Student: The target is the YlmC/YmxH family sporulation protein from Amphibacillus marinus.

Target sequence: MLMITLSMLQAKEIVSIATGERMGNVIDLEIDVEKGLILEIIIANRSGLSGIFQKQGESIIPWSHIVTFGNDVILVK

Starting nanobody sequence: EVQLVESGGGVVQPGGSLRLSCVASRIDLSYEFIAWYRQTPGNQRDWLATITPDDEKLYADSVKGRFTVSRDNAKNTVYLQMNSLRPEDTALYYCRDLLKDYWGQGTLVTVSS

Modelled complex:
């Protein structure tokens, strides 16, 4: 796929190739406005038992860690 | 229509070895991300290893050094070589296509004296 809209990006679930864990969906982006590049994706973690005191459950994943885009998933390192 | 079929499970003594196979039909595994999992009764499935299309191999700490994942594209098959098996390795073993979320039916490994 050569292009993706924000709606399409947010509809895909992030999956780690190192665990197969479904980590959640993209909720925000960090963009370098000078270069027009996406630097990081911010995802809302699926609720788990990890971190009882976890207030927000967000993960920050560098754009460079994206391995590939599937139809319903994005695979990350 | 797309199927992943695991085989190679069986009964083995502690310290023994087994090689599991994951054979695919109607999908070319050379372009897929294939992972191995195992499950014991009453527990969630535990990830063990992933092999990428570029032959990068990732392992859970619990099996690193004992298990090796590999792929034979000519046979459309992914393997899990399991060495130095322990009773706690007894489980139902599954392969999974991470991109398409297809699972096999599993193959049973029993490590018992």
């Amino acid at each position: 796929m050569l292009m993706i809209t924000l709606s399409m990006l947010q509809a895909k679930e992030i999956v780690s190739i190192a665990t197969g864990e479904r980590m959640g969906n993209v909720i925000d982006l960090e963009i370098d406005v000078e270069k027009g590049l996406i630097l990081e994706i911010i995802i809302a973690n699926r609720s788990g038992l990890s971190g009882i005191f976890q207030k927000q459950g967000e993960s920050i994943i560098p754009w460079s860690h994206i391995v590939t885009f599937g139809n319903d998933v994005i695979l990350v390192k | 229509e797309v199927q992943l079929v695991e085989s190679g499970g069986g009964v083995v003594q502690p310290g023994g070895s087994l090689r599991l196979s994951c054979v695919a039909s109607r999908i070319d595994l050379s372009y897929e991300f294939i992972a191995w999992y195992r499950q014991t009764p009453g527990n969630q499935r535990d990830w063990l290893a992933t092999i990428t299309p570029d032959d990068e191999k990732l392992y859970a700490d619990s099996v690193k050094g004992r298990f090796t994942v590999s792929r034979d594209n000519a046979k459309n098959t992914v393997y899990l070589q399991m060495n130095s098996l322990r009773p706690e390795d007894t489980a139902l073993y599954y392969c999974r296509d991470l991109l398409k979320d297809y699972w096999g039916q599993g193959t049973l490994v029993t490590v018992s004296s």

All the structures and binding outcomes here are computed predictions, not measurements.

Numbering sequentially along each chain, does binding go down after the nanobody mutations F33I, L58R and D101S?

Tutor: Yes, predicted binding falls sharply. In the starting binder, Phe33 rests against the target's Ile17, Val67, Thr68 and Leu75, Leu58 meets its Ile17 and Ala18, and Asp101 grazes its Arg22. The variant has no reliable placement. Losing a ring or adding charge beside this largely nonpolar surface could be responsible.

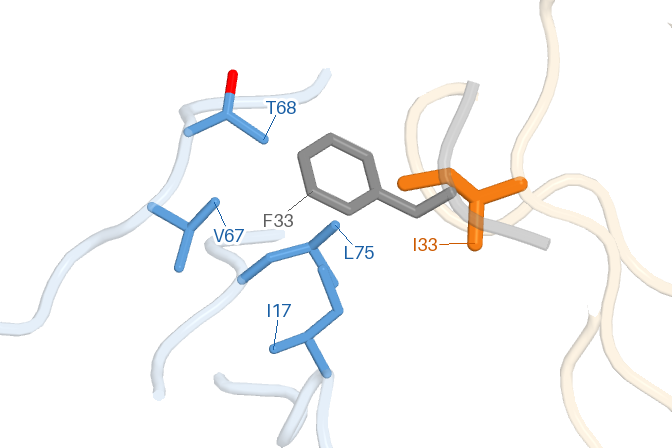
F33I near target Ile17, Val67, Thr68 and Leu75, with the old side chain gray, the new one orange and target residues blue. These views use one predicted model apiece and draw its polar contacts as dashes; the text follows the consensus of the predictions, so the two can differ.

Student: Suppose T52E, L58I and L99I are introduced. What happens?

Tutor: Probably little change in predicted binding, so the start remains the running best. In the binder, Glu52 stays peripheral, Ile58 keeps leucine's contacts, and Trp47 gains a hydrogen bond to the target's Ala18 backbone. Position 99 trades target Thr68 for Val73 while keeping Leu75. Both isoleucines preserve size and hydrophobicity, which may explain the tolerance.

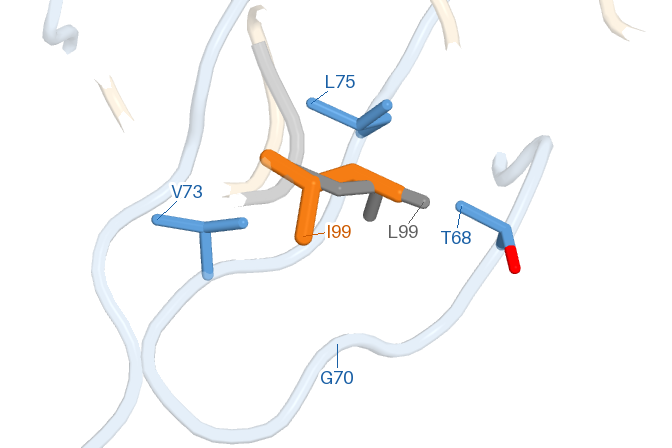
L99I near target Thr68, Val73 and Leu75.

Student: True or false: T52R, R96A and L99Y make a weaker binder.

Tutor: True, much weaker in prediction, with no dependable pose. Alanine cannot make binder Arg96's hydrogen bond to the target's Gly20 backbone, and tyrosine may crowd target Thr68 and Leu75. Arginine also adds charge near target Ile17. Their effects cannot be separated.

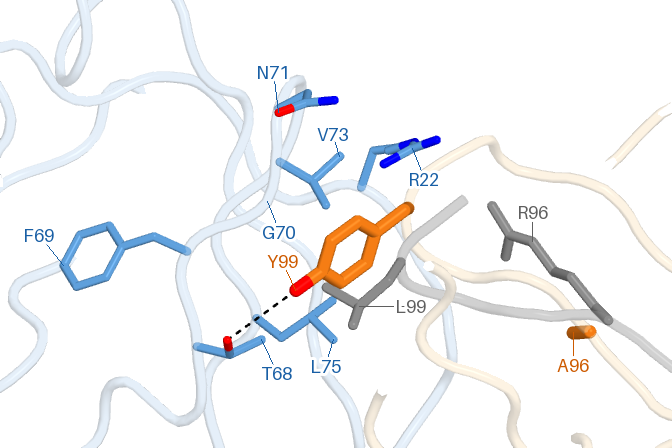
L99Y and R96A near target Arg22, Thr68 and Leu75.

Student: After R96K alone, does binding go down?

Tutor: No, it is predicted to stay level. Binder Lys96 loses the bond to target Gly20 and only brushes target Arg22. Arginine puts its positive charge close to that residue, so reduced repulsion may offset the lost bond.

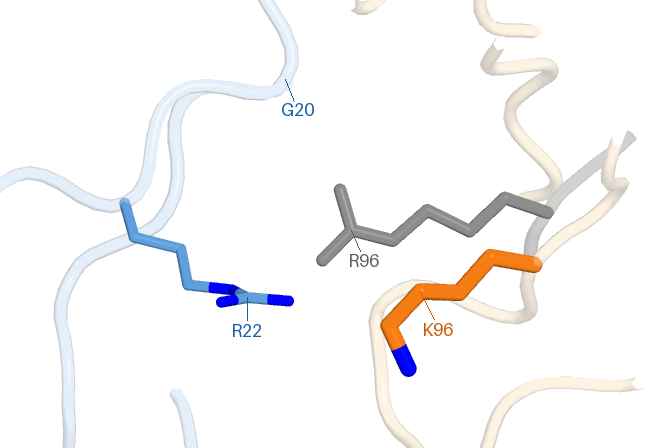
R96K near target Gly20 and Arg22.

Student: Suppose we introduce T50D, L98F and L99F.

Tutor: Predicted binding weakens greatly, and the pose becomes uncertain. Binder Thr50 touches target Ile17 and hydrogen-bonds to its backbone, where a charged aspartate may fit poorly. Binder Leu98 and Leu99 both lean on target Leu75, and two rings need more room. No single mutation can be blamed.

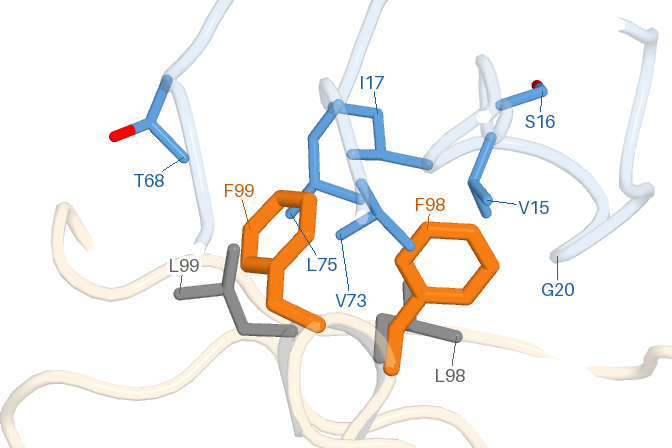
L98F and L99F laid onto the earlier design's pose, near target Ile17, Thr68 and Leu75.

Student: True or false: F33W, R96D and L99K weaken the binder.

Tutor: True, the prediction is weaker, without a trustworthy pose. Aspartate might in principle attract target Arg22, but tryptophan enlarges a ring already in close contact, and lysine brings charge toward target Leu75. Either could outweigh any attraction.

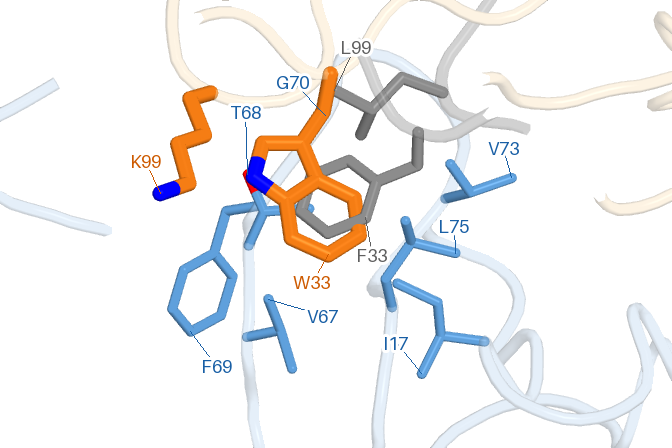
F33W and L99K near target Ile17, Val67, Thr68 and Leu75.

Student: Does binding drop after T50L?

Tutor: Yes, it is predicted to drop, and the placement turns unreliable. Leucine is bulkier than threonine and lacks its hydroxyl. I infer that binder position 50 needs the hydrogen bond to target Ile17, a compact shape, or both.

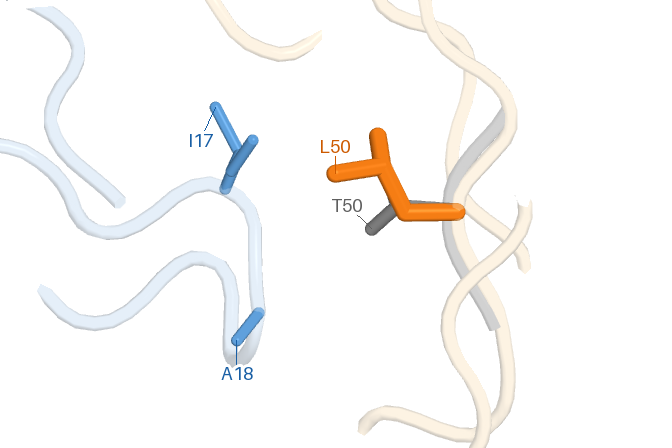
T50L laid onto the earlier design's pose, near target Ile17 and Ala18.

Student: What would F33K, L98S and L99Y do?

Tutor: They would likely weaken binding greatly, as modelled, leaving no settled pose. All three original side chains touch target Leu75. Making them charged, small and polar, or bulkier plausibly disrupts that hydrophobic cluster.

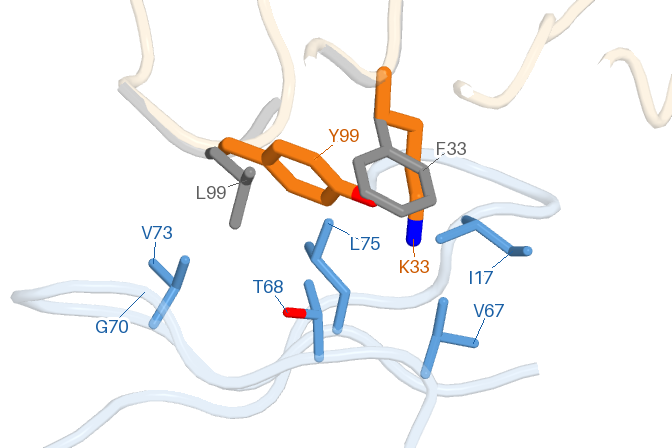
F33K and L99Y laid onto the earlier design's pose, near target Ile17, Thr68 and Leu75.

Student: True or false: L99T makes a weaker binder.

Tutor: True, it is predicted to be weaker, and its pose is doubtful. Threonine is shorter and more polar than the leucine that meets target Thr68 and Leu75. Since isoleucine is tolerated in an earlier variant, nonpolar bulk seems more important here than the exact branching.

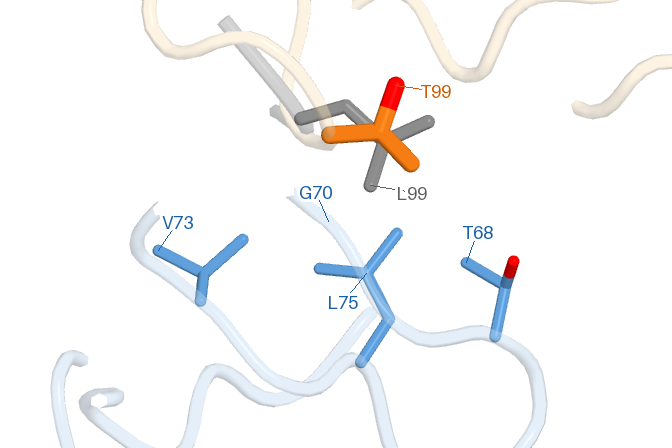
L99T near target Thr68, Val73 and Leu75.

Student: With F33K by itself, does binding go down?

Tutor: Yes, steeply, in the prediction. This mutation alone is enough to leave the complex unresolved. A flexible, charged lysine probably cannot replace a flat ring against the target's Ile17, Val67, Thr68 and Leu75.

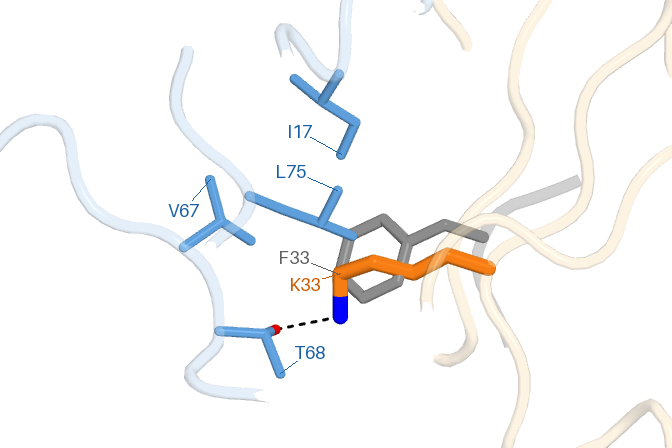
F33K near target Ile17, Val67, Thr68 and Leu75.

Student: Suppose D101Y is introduced.

Tutor: Little change in binding is expected. Where binder Asp101 only skims target Arg22, tyrosine hydrogen-bonds to target Glu13 and lies against its Asp72 and Val73. The contacts do not explain why this brings no gain, and the start remains the running best.

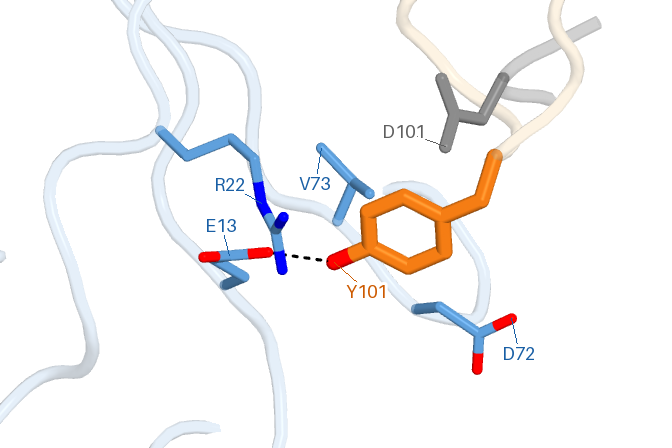
D101Y near target Glu13, Arg22, Asp72 and Val73.

Student: True or false: F33M, T50N and L99V weaken binding.

Tutor: True, predicted binding is far weaker, with no credible pose. Methionine gives up the ring, asparagine changes the geometry available for bonding to target Ile17, and valine shortens the reach toward target Leu75. Any of these could contribute.

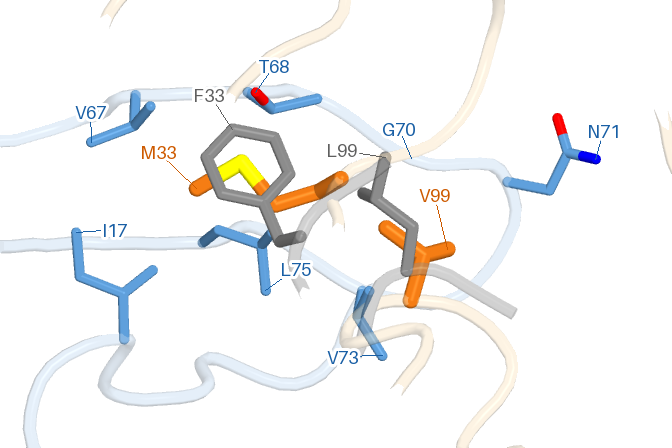
F33M and L99V near target Ile17, Val67, Thr68 and Leu75.

Student: After L58M, R96P and L98I, does binding go down?

Tutor: Yes, heavily, according to the prediction, and the binder's position is unclear. Proline cannot bond to target Gly20 and may distort the backbone leading into CDR3. The other mutations reshape hydrophobic contacts with target Ile17, so the cause stays open.

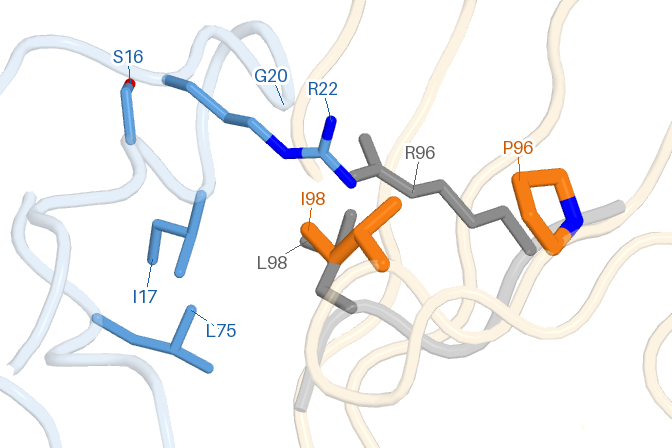
L98I and R96P laid onto the earlier design's pose, near target Ile17, Gly20, Arg22 and Leu75.

Student: Suppose L98F is introduced alone.

Tutor: Predicted binding improves, making this the running best. Binder Phe98 keeps leucine's contacts with target Ile17 and Leu75 and also reaches Val15 and Gly20, suggesting that the ring covers this patch more fully. Elsewhere, binder Glu56 gains a salt bridge with target Lys77. The earlier loss with L98F therefore probably involves T50D, L99F or their combination with it.

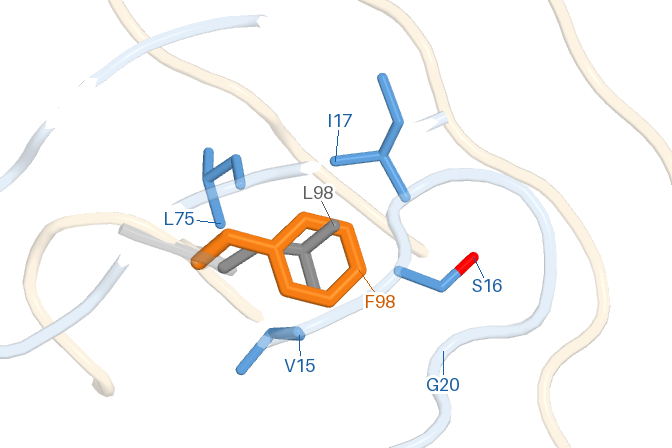
L98F near target Val15, Ile17, Gly20 and Leu75.

Student: True or false: adding E56Y to that running best makes it weaker.

Tutor: True, it is predicted to be much weaker and has no secure pose. Neutral tyrosine cannot keep the salt bridge with target Lys77, which suggests that this charge pair helps hold CDR2 against the target.

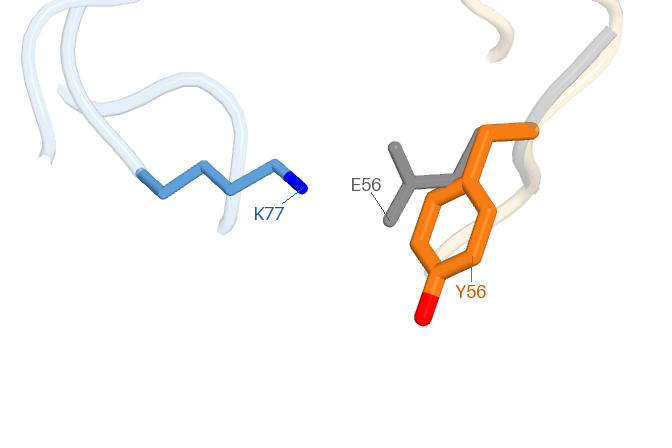
E56Y laid onto the earlier design's pose, near target Lys77.

Student: Does binding fall after T50A, E56M and F98V?

Tutor: Yes, a large fall is predicted, and no convincing pose remains. The binder loses the hydroxyl near target Ile17, the charge facing target Lys77 and the ring reaching target Val15. Each loss could matter.

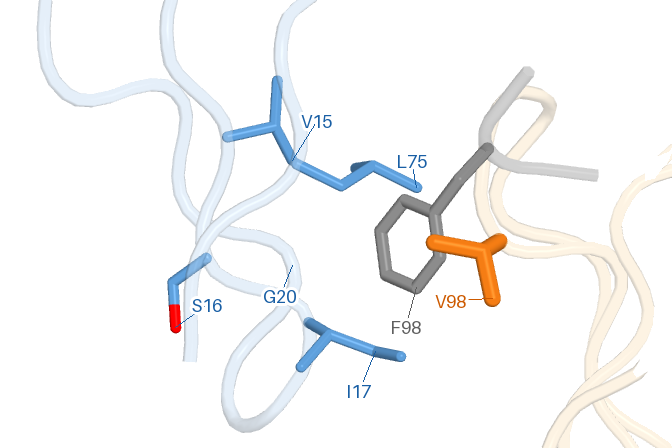
F98V near target Val15, Ile17, Gly20 and Leu75.

Student: Suppose R96K is introduced now, with binder Phe98 in place.

Tutor: This time predicted binding weakens. In the running best, Arg96 only lightly touches target Gly20 and Arg22, and lysine retains just the Gly20 touch. So small a difference hardly explains the loss, but it shows that a neutral mutation can become costly in another background.

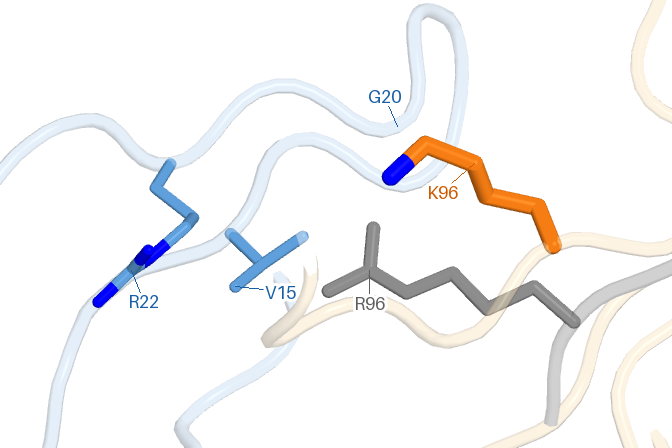
R96K near target Val15, Gly20 and Arg22.

Student: True or false: F33Y, L58M and R96Y make the running best a weaker binder.

Tutor: False, it is predicted to become a much stronger binder, and all three are kept. Binder Tyr33 preserves the ring's contacts with target Ile17, Val67, Thr68 and Leu75, and Met58 still meets target Ile17 and Ala18. Tyr96 hydrogen-bonds to target Arg22, which also forms a salt bridge with binder Asp101. Replacing a positive charge with a hydrogen-bond partner plausibly helps, though no variant isolates it.

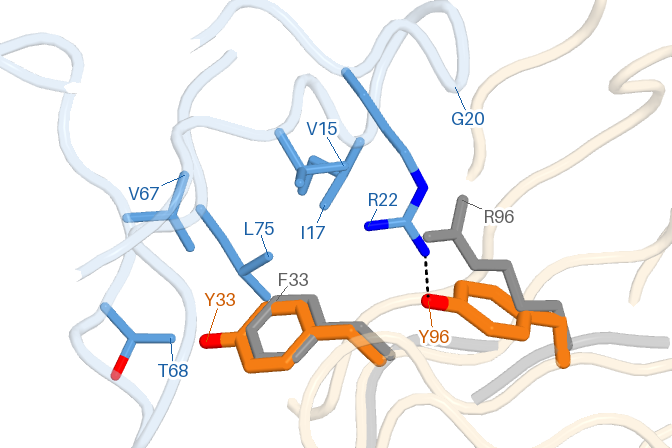
F33Y and R96Y near target Ile17, Arg22, Thr68 and Leu75.

Student: Which design is best overall?

Tutor: That last variant, carrying F33Y, L58M, R96Y and L98F. Its predicted binding is far better than the start's, and its interface is modelled with confidence.

Final sequence: EVQLVESGGGVVQPGGSLRLSCVASRIDLSYEYIAWYRQTPGNQRDWLATITPDDEKMYADSVKGRFTVSRDNAKNTVYLQMNSLRPEDTALYYCYDFLKDYWGQGTLVTVSS

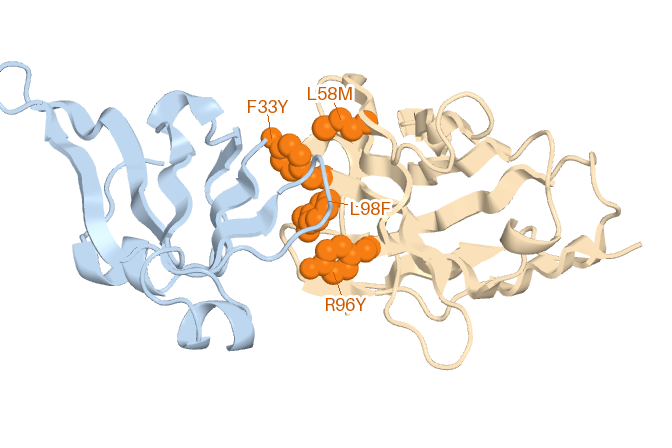
The final complex, with the target pale blue, the binder pale orange and side chains that differ from the start as orange spheres.

Student: So what does this target want from a binder?

Tutor: The predictions favor hydrophobic cover over the target's Ile17 and Leu75. In the binder, that means phenylalanine or tyrosine at 33, phenylalanine at 98, and leucine or perhaps isoleucine at 99. Methionine or a similar nonpolar residue at 58 meets target Ile17 and Ala18, while framework Trp47 lies along the target's loop from Ala18 to Gly20.

Around these, they favor specific polar partners: binder Thr50 for the target's Ile17 backbone, Glu56 for its Lys77, and Tyr96 with Asp101 for its Arg22, although the separate value of that last pair is unknown.

They disfavor lysine at binder position 33, leucine at 50, threonine at 99 and, once Phe98 is present, lysine at 96 or tyrosine at 56. More broadly, they suggest keeping charge out of the hydrophobic center and preserving the hydrogen bonds and salt bridges around it.